# Single substitutions in a minibinder directed at a HicB-like antitoxin

The target was a protein containing a HicB-like antitoxin domain, of the kind found in toxin-antitoxin systems. Its binding site combined strands bearing aromatic side chains, a neighbouring helix, and loops, with acidic residues scattered around them.

Target sequence: MIYPIFIFSSTEGFDGYFPDIEGCFFAGNTFADISKNAEEAFAVHIETLMDEGFPLPTPPRDPQRYIGDPRLKEEGGILGFVDIDPTRYERKAVKFNLTMSQNLLTAIDKFIASHPAYKNRSQFLAELARDKIVS

Starting minibinder, 74 residues: SPEELIALATPRERQLVDLLITMPVPLARPHLAAVRGFSKSSFRIVRELFRREASGPGAEEVDAAIDRAIERAR

Co-folded model of the target and the binder:
């Protein structure tokens, strides 16, 4: 998944943050450091949220929305990107049983089959639960 | 001097302080732990700004979390 980042010059190198993830800051002396440190900041942020029982962040906005963003223009920053699989940082899947009416389960399966964004029941239910908890 | 440290604050250090003042206290530790690449000097600036500007319940707990971030930083 592509996450936009904002990068700025500083007296000691570079710093920045993820515009879609509140409180996810990073710094570095070089662009190579900044890229690595941004991915590390994301990883620690996700692991910490999961340890505290919070859901994963919502998917990032379309990066095109940040072209010409006033925050970049005002400080002379640049738009960057990191490609991160957020599911890599999930702890363990836990198997559990649930009971659901056959009519509802059939409707869920039919919906998933017609929506390429969803691969299976588990993904569908997890995303719905996350969206409800975050809202 | 504290005033000299504050004069060196970057916009990111300023943004982090603003976040720490307004966020729920239990979230301060996770957010500080997620900051990568900040130096000890950066976190010392953050601590000094936080001490001057924060008040109320939980400020000591957040200050302690900043101290731990200083210890972990390069």
């Amino acid at each position: 998944m592509i996450y936009p980042i904002f990068i700025f010059s500083s007296t000691e190198g570079f710093d920045g943050y993820f515009p879609d993830i509140e409180g996810c800051f990073f710094a570095g002396n070089t662009f190579a450091d900044i890229s690595k440190n941004a991915e590390e900041a994301f990883a620690v942020h996700i692991e910490t949220l999961m340890d505290e029982g919070f859901p994963l962040p919502t998917p990032p906005r379309d990066p095109q929305r940040y072209i010409g963003d006033p925050r970049l223009k005002e400080e002379g920053g640049i738009l960057g990107f990191v490609d991160i699989d957020p599911t890599r940082y999930e702890r363990k899947a836990v198997k559990f049983n649930l009971t659901m009416s056959q009519n509802l389960l059939t409707a869920i399966d039919k919906f998933i089959a017609s929506h390429p964004a969803y691969k299976n029941r588990s993904q569908f239910l997890a995303e719905l639960a996350r969206d409800k908890i975050v809202s | 001097s504290p005033e000299e440290l504050i004069a060196l604050a970057t916009p990111r250090e300023r943004q982090l302080v603003d976040l720490l003042i307004t966020m729920p206290v239990p979230l301060a530790r996770p957010h500080l732990a997620a900051v990568r690449g900040f130096s000890k000097s950066s976190f010392r600036i953050v601590r000094e700004l936080f001490r001057r500007e924060a008040s109320g319940p939980g400020a000591e707990e957040v200050d302690a979390a900043i101290d731990r971030a200083i210890e972990r930083a390069r």

Helix 2 of the binder lay against target strand residues F8, D15, Y17 and F25. Helix 3 faced target V44, H45, T48 and F54, and the following loop ran beside target F25 to A27. Each round compared one substitution with the incumbent, the best design up to that point. All structures and effects on binding were computed, and none was measured experimentally.

## Round 1: R12W

The R12W variant was predicted to bind far worse than the starting design, which remained the incumbent. In binder helix 2, R12 had rested against target F8, D15, G16 and Y17 and formed salt bridges with D15 and E75. The variant could not be placed reliably on the target. A bulky, rigid indole probably suited this partly acidic site less well than a flexible chain with a polar tip.

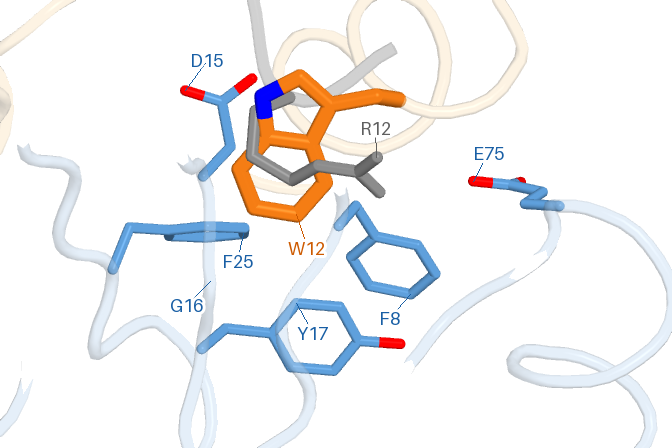
R12W, with the old side chain in gray, the new one in orange, and target residues including F8, D15, Y17 and E75 in blue. Dashes in these pictures mark polar contacts in a single prediction; the text follows the consensus of the predictions, so the two can differ.

## Round 2: G37K

After G37K, the binder showed a large loss in predicted affinity, and the substitution was dropped. G37, in the binder loop after helix 3, had only grazed target A27 and N37. No dependable bound model emerged for the lysine variant. The loop may have needed the small size or backbone freedom of glycine.

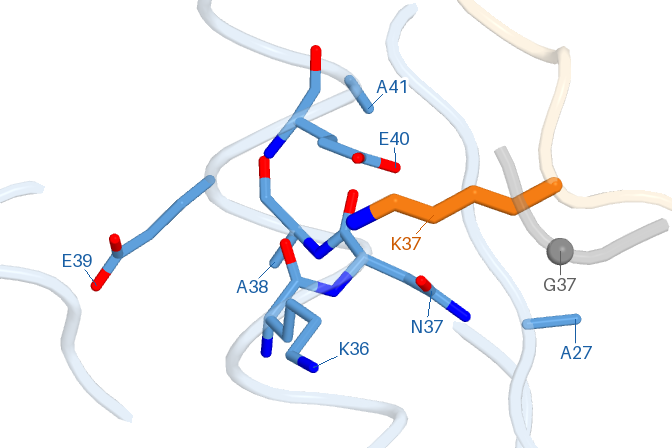
G37K laid onto the earlier design's pose, near target A27, N37 and E40.

## Round 3: H31L

The computed effect of H31L was a sharp reduction in target engagement, so the incumbent stood. H31 in binder helix 3 had contacted target G23 and H45, whereas the variant's placement was uncertain. Leucine is wholly nonpolar, and one possible reading was that it fitted poorly beside the polar backbone at target G23.

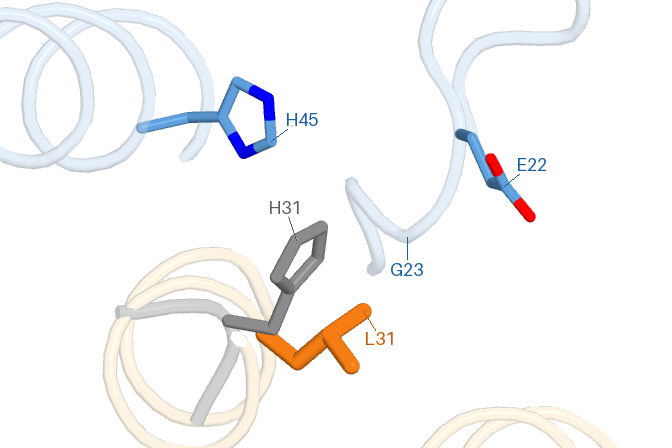
H31L superimposed on the earlier design's pose, with target E22, G23 and H45.

## Round 4: E13I

The E13I variant looked like a better binder in the model and became the incumbent. Neither side chain at this helix 2 position made steady contact with the target. Elsewhere, binder R12 gained a contact with target F25 while binder V35 lost one. These shifts did not clearly explain the gain, although an indirect effect on the seating of helix 2 was plausible.

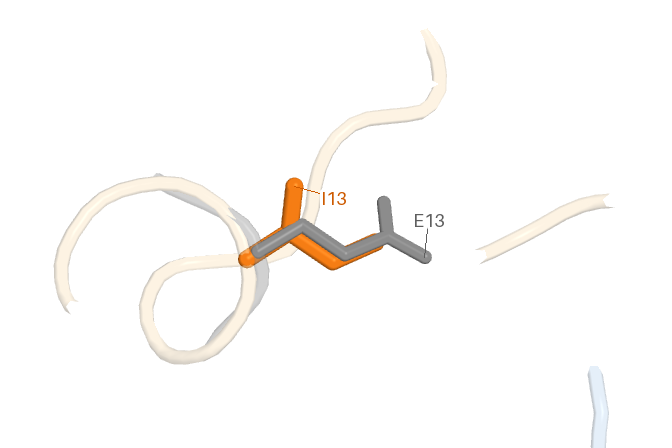
E13I, with no target residue near enough to be drawn.

## Round 5: P11Y

After P11Y, predicted affinity fell far below that of the incumbent, and proline was retained. P11 sat early in binder helix 2, against target E75. The tyrosine variant yielded no trustworthy pose. Proline often suits the first turn of a helix, and a large aromatic ring may have disturbed that turn or crowded the target.

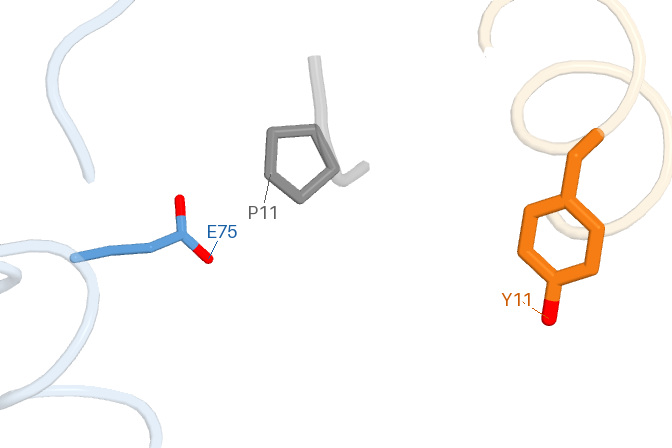
P11Y laid onto the earlier design's pose, beside target E75.

## Round 6: R12N

R12N greatly reduced modelled engagement and was not kept. In the incumbent, R12 touched target F8, G16, Y17 and F25 and paired with the carboxylates of D15 and E75. With asparagine, the binding mode was unresolved. Polarity alone therefore seemed insufficient, perhaps because so short a side chain could not both cover the aromatic surface and reach the acidic groups.

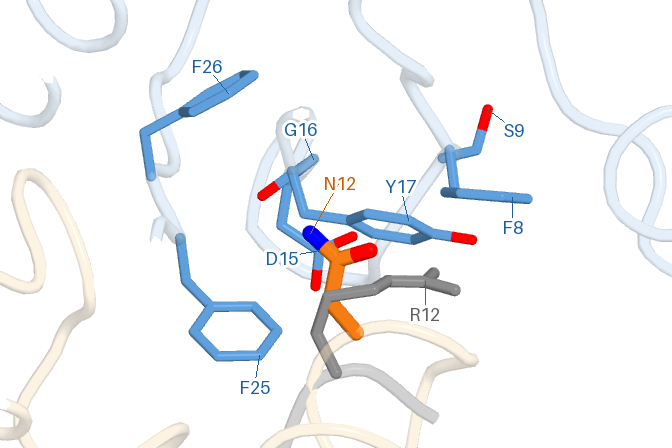
R12N among target F8, D15, Y17 and F25.

## Round 7: H31T

The H31T variant was predicted to bind better than the incumbent, and E13I/H31T was carried forward. In the preceding design, H31 had lain against target G23 and hydrogen-bonded to its backbone. Threonine kept the packing without that bond. Binder L19 gained contact with target E22, binder P26 met target F54, and binder R29 formed a salt bridge with target E52, which binder L27 no longer touched.

Given the leucine result, a compact residue with some polarity appeared to suit this position, possibly by letting helix 3 settle differently against the target.

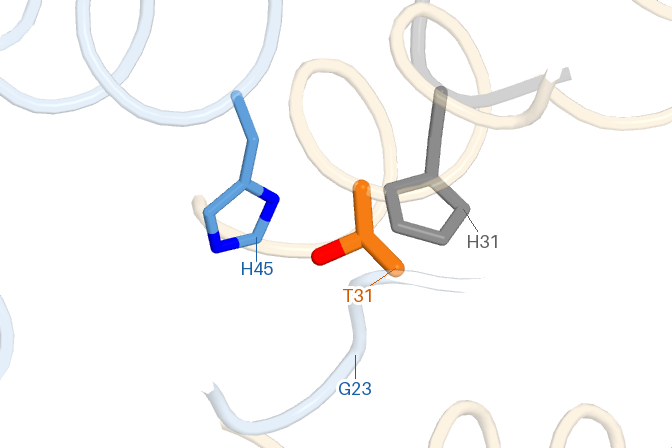
H31T beside target G23 and H45.

## Round 8: F38L

After F38L, the binder showed a loss in computed affinity, leaving the incumbent in place. The ring of binder loop residue F38 had covered target F25, F26 and A27, but leucine only brushed A27. Binder R36 also lost a backbone hydrogen bond to target F25, while binder S41 gained a hydrogen bond to target E12. The broad aromatic face probably covered this strand better than a smaller, branched side chain could.

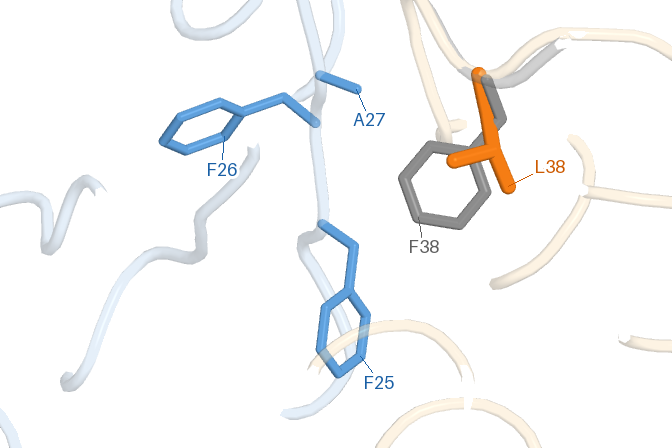
F38L with target F25, F26 and A27.

## Round 9: P30I

P30I greatly improved predicted engagement, making E13I/H31T/P30I the incumbent. Proline at this helix 3 position had touched only target T48. Isoleucine reached H45, T48, L49 and E52 along the target helix, as well as F54 in the adjoining loop. Binder L19 and M23 also gained contacts with target F25 and E22, respectively.

The branched hydrocarbon probably filled a largely nonpolar patch that proline had left open, and removing proline may also have made the helix more regular. The backbone hydrogen bond between binder R36 and target F25 was lost here too, suggesting that it was dispensable.

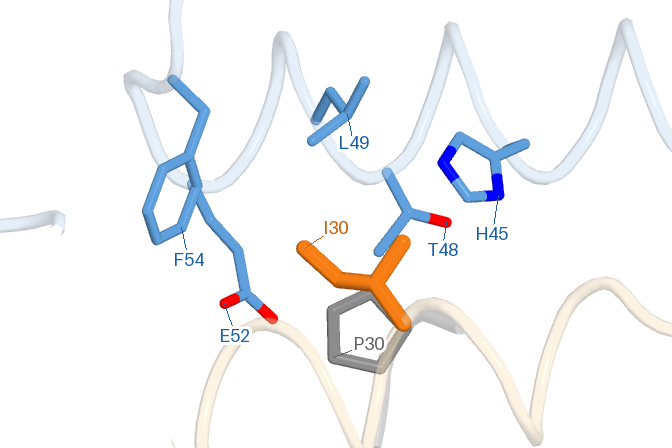
P30I with target H45, T48, L49, E52 and F54.

## Round 10: S42T

The S42T variant looked like neither a better nor a worse binder in the model and was not adopted. S42 in binder helix 4 had scarcely reached target E12, whereas threonine hydrogen-bonded to it. Binder F38 meanwhile lost contact with target F25. The two changes may have cancelled, or a peripheral hydrogen bond competing with water may have been worth little.

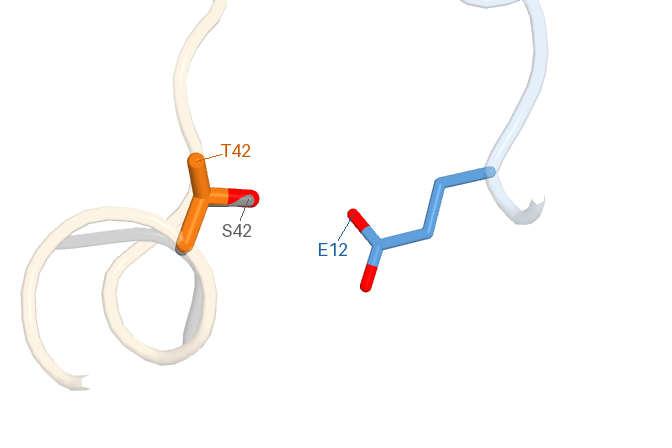
S42T beside target E12.

## Round 11: R29N

After R29N, predicted affinity was on a par with that of the incumbent, which was retained. R29 in binder helix 3 had formed a salt bridge with target E52, and asparagine made no lasting target contact. The ion pair apparently contributed little, as is common when charged groups are already well solvated.

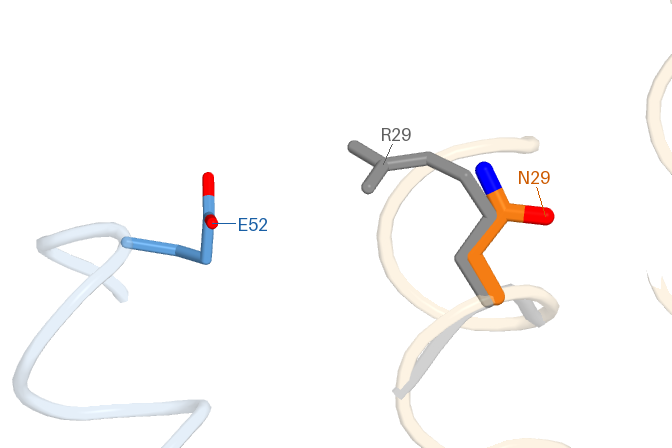
R29N near target E52.

## Round 12: L16M

L16M left computed engagement comparable to that of the incumbent, and leucine stayed. Both side chains rested on target F25 from binder helix 2. Binder Q15 picked up a contact with target Y17, while binder I30 lost its contact with target E52. Either medium-sized hydrophobic residue seemed able to cover the aromatic ring.

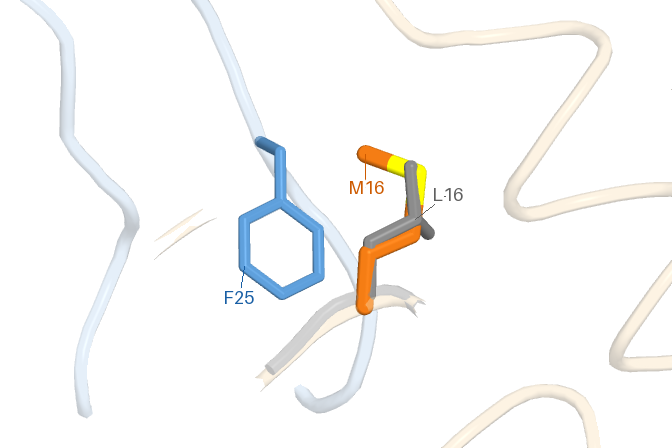
L16M beside target F25.

## Round 13: G37Y

The G37Y variant was predicted to bind far worse than the incumbent and was set aside. Where glycine had hardly met the target, tyrosine lay against target A27, N37 and E40 and hydrogen-bonded to E40. However, binder I30 lost contact with target H45, and binder R36 with target N37.

Together with G37K, this suggested that a large side chain strained or displaced the loop, at a cost that new local contacts did not repay.

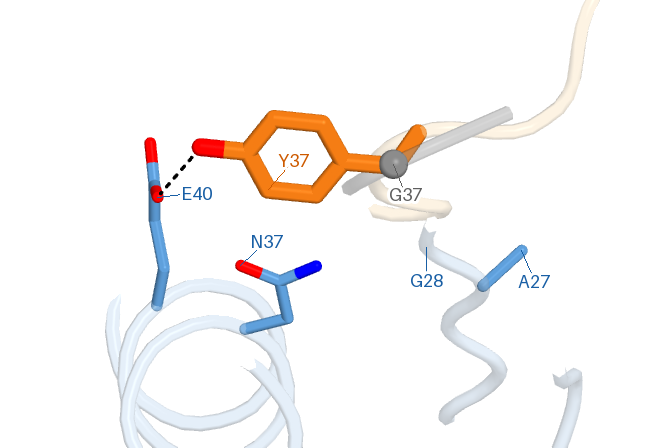
G37Y with target A27, G28, N37 and E40.

## Round 14: R29M

After R29M, the binder showed parity in modelled affinity, and the incumbent was unchanged. Methionine gave up the salt bridge to target E52 and found no steady partner on the target. With both a short polar residue and a longer nonpolar one tolerated, binder position 29 appeared to place little demand on side-chain chemistry.

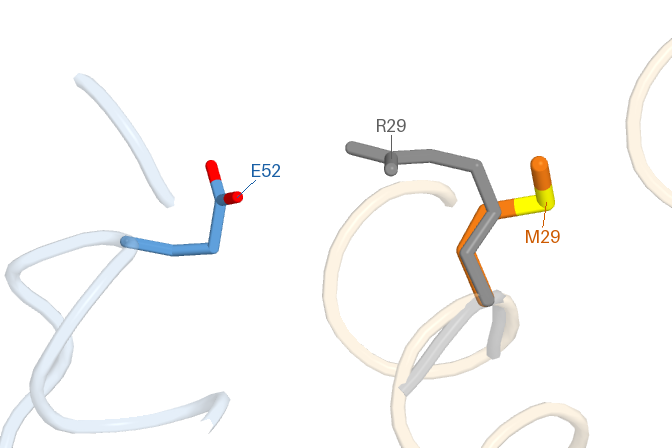
R29M near target E52.

## Round 15: P26Y

P26Y reduced predicted engagement and was not carried forward. P26, early in binder helix 3, had contacted target F54. Tyrosine preserved that contact and extended to target V134, but binder L27 lost contact with target F54, and binder I30 with target E52. The larger ring, or the loss of proline's backbone restraint, may have shifted the helix at its neighbours' expense.

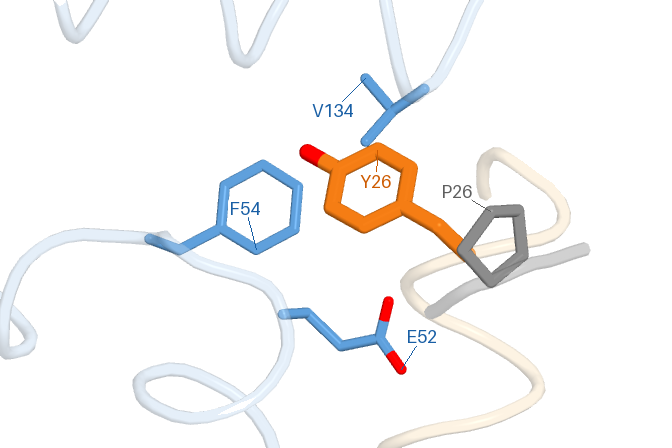
P26Y with target E52, F54 and V134.

## Round 16: R12Q

The R12Q variant was predicted to bind about as well as the incumbent and did not replace it. Glutamine still lay against target F8, D15 and Y17, though no longer G16 or F25. The salt bridges gave way to a hydrogen bond with target E75, and binder Q15 gained contact with target Y17.

A positive charge was thus apparently unnecessary in this design. Reach, flexibility and a polar tip could explain why arginine and glutamine fared better than asparagine and tryptophan, although those two were tested in earlier incumbents.

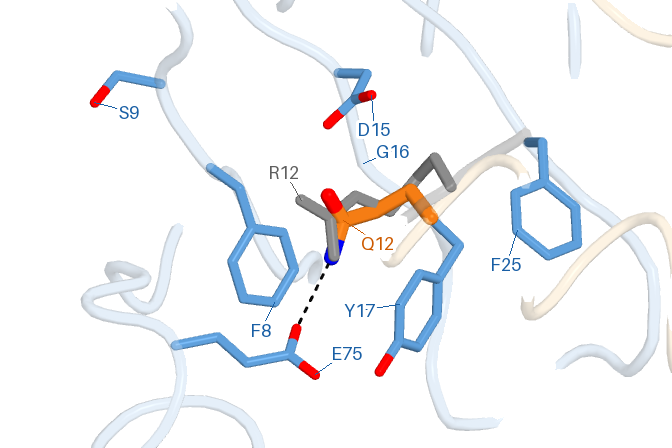
R12Q among target F8, D15, Y17, F25 and E75.

## Final design: E13I/P30I/H31T

The highest-ranked design in the series carried E13I/P30I/H31T and was predicted to bind far better than the starting minibinder.

Final sequence: SPEELIALATPRIRQLVDLLITMPVPLARITLAAVRGFSKSSFRIVRELFRREASGPGAEEVDAAIDRAIERAR

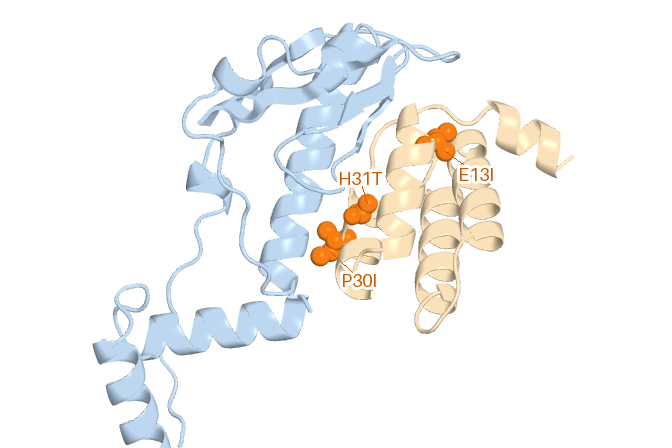
The whole final complex, with the target in pale blue, the binder in pale orange, and the E13I/P30I/H31T side chains as orange spheres.

## What the predictions favored against this target

At the target helix, the predictions favored a branched hydrophobic residue at binder position 30, where isoleucine spanned the patch from target H45 to F54 and gave the largest gain. Beside it, at position 31, small, polar threonine was preferred to histidine against target G23, and leucine was strongly disfavored. Isoleucine also outranked glutamate at position 13, for reasons the contacts left unclear.

At the target strands, the models favored a long, flexible, polar side chain at binder position 12, either arginine or glutamine, lying across target F8, D15 and Y17 and reaching E75. Leucine or methionine served at position 16 against target F25, and phenylalanine was preferred to leucine at position 38. Binder R36 held a backbone hydrogen bond to target A27 in both the starting and final designs, but was never varied.

The predictions argued against large side chains in place of binder G37, tyrosine in place of P11 or P26, and tryptophan or asparagine at position 12. Adding a hydrogen bond at position 42 or removing the salt bridge at position 29 made little difference. Overall, predicted binding appeared to depend more on well-fitted packing than on additional polar contacts.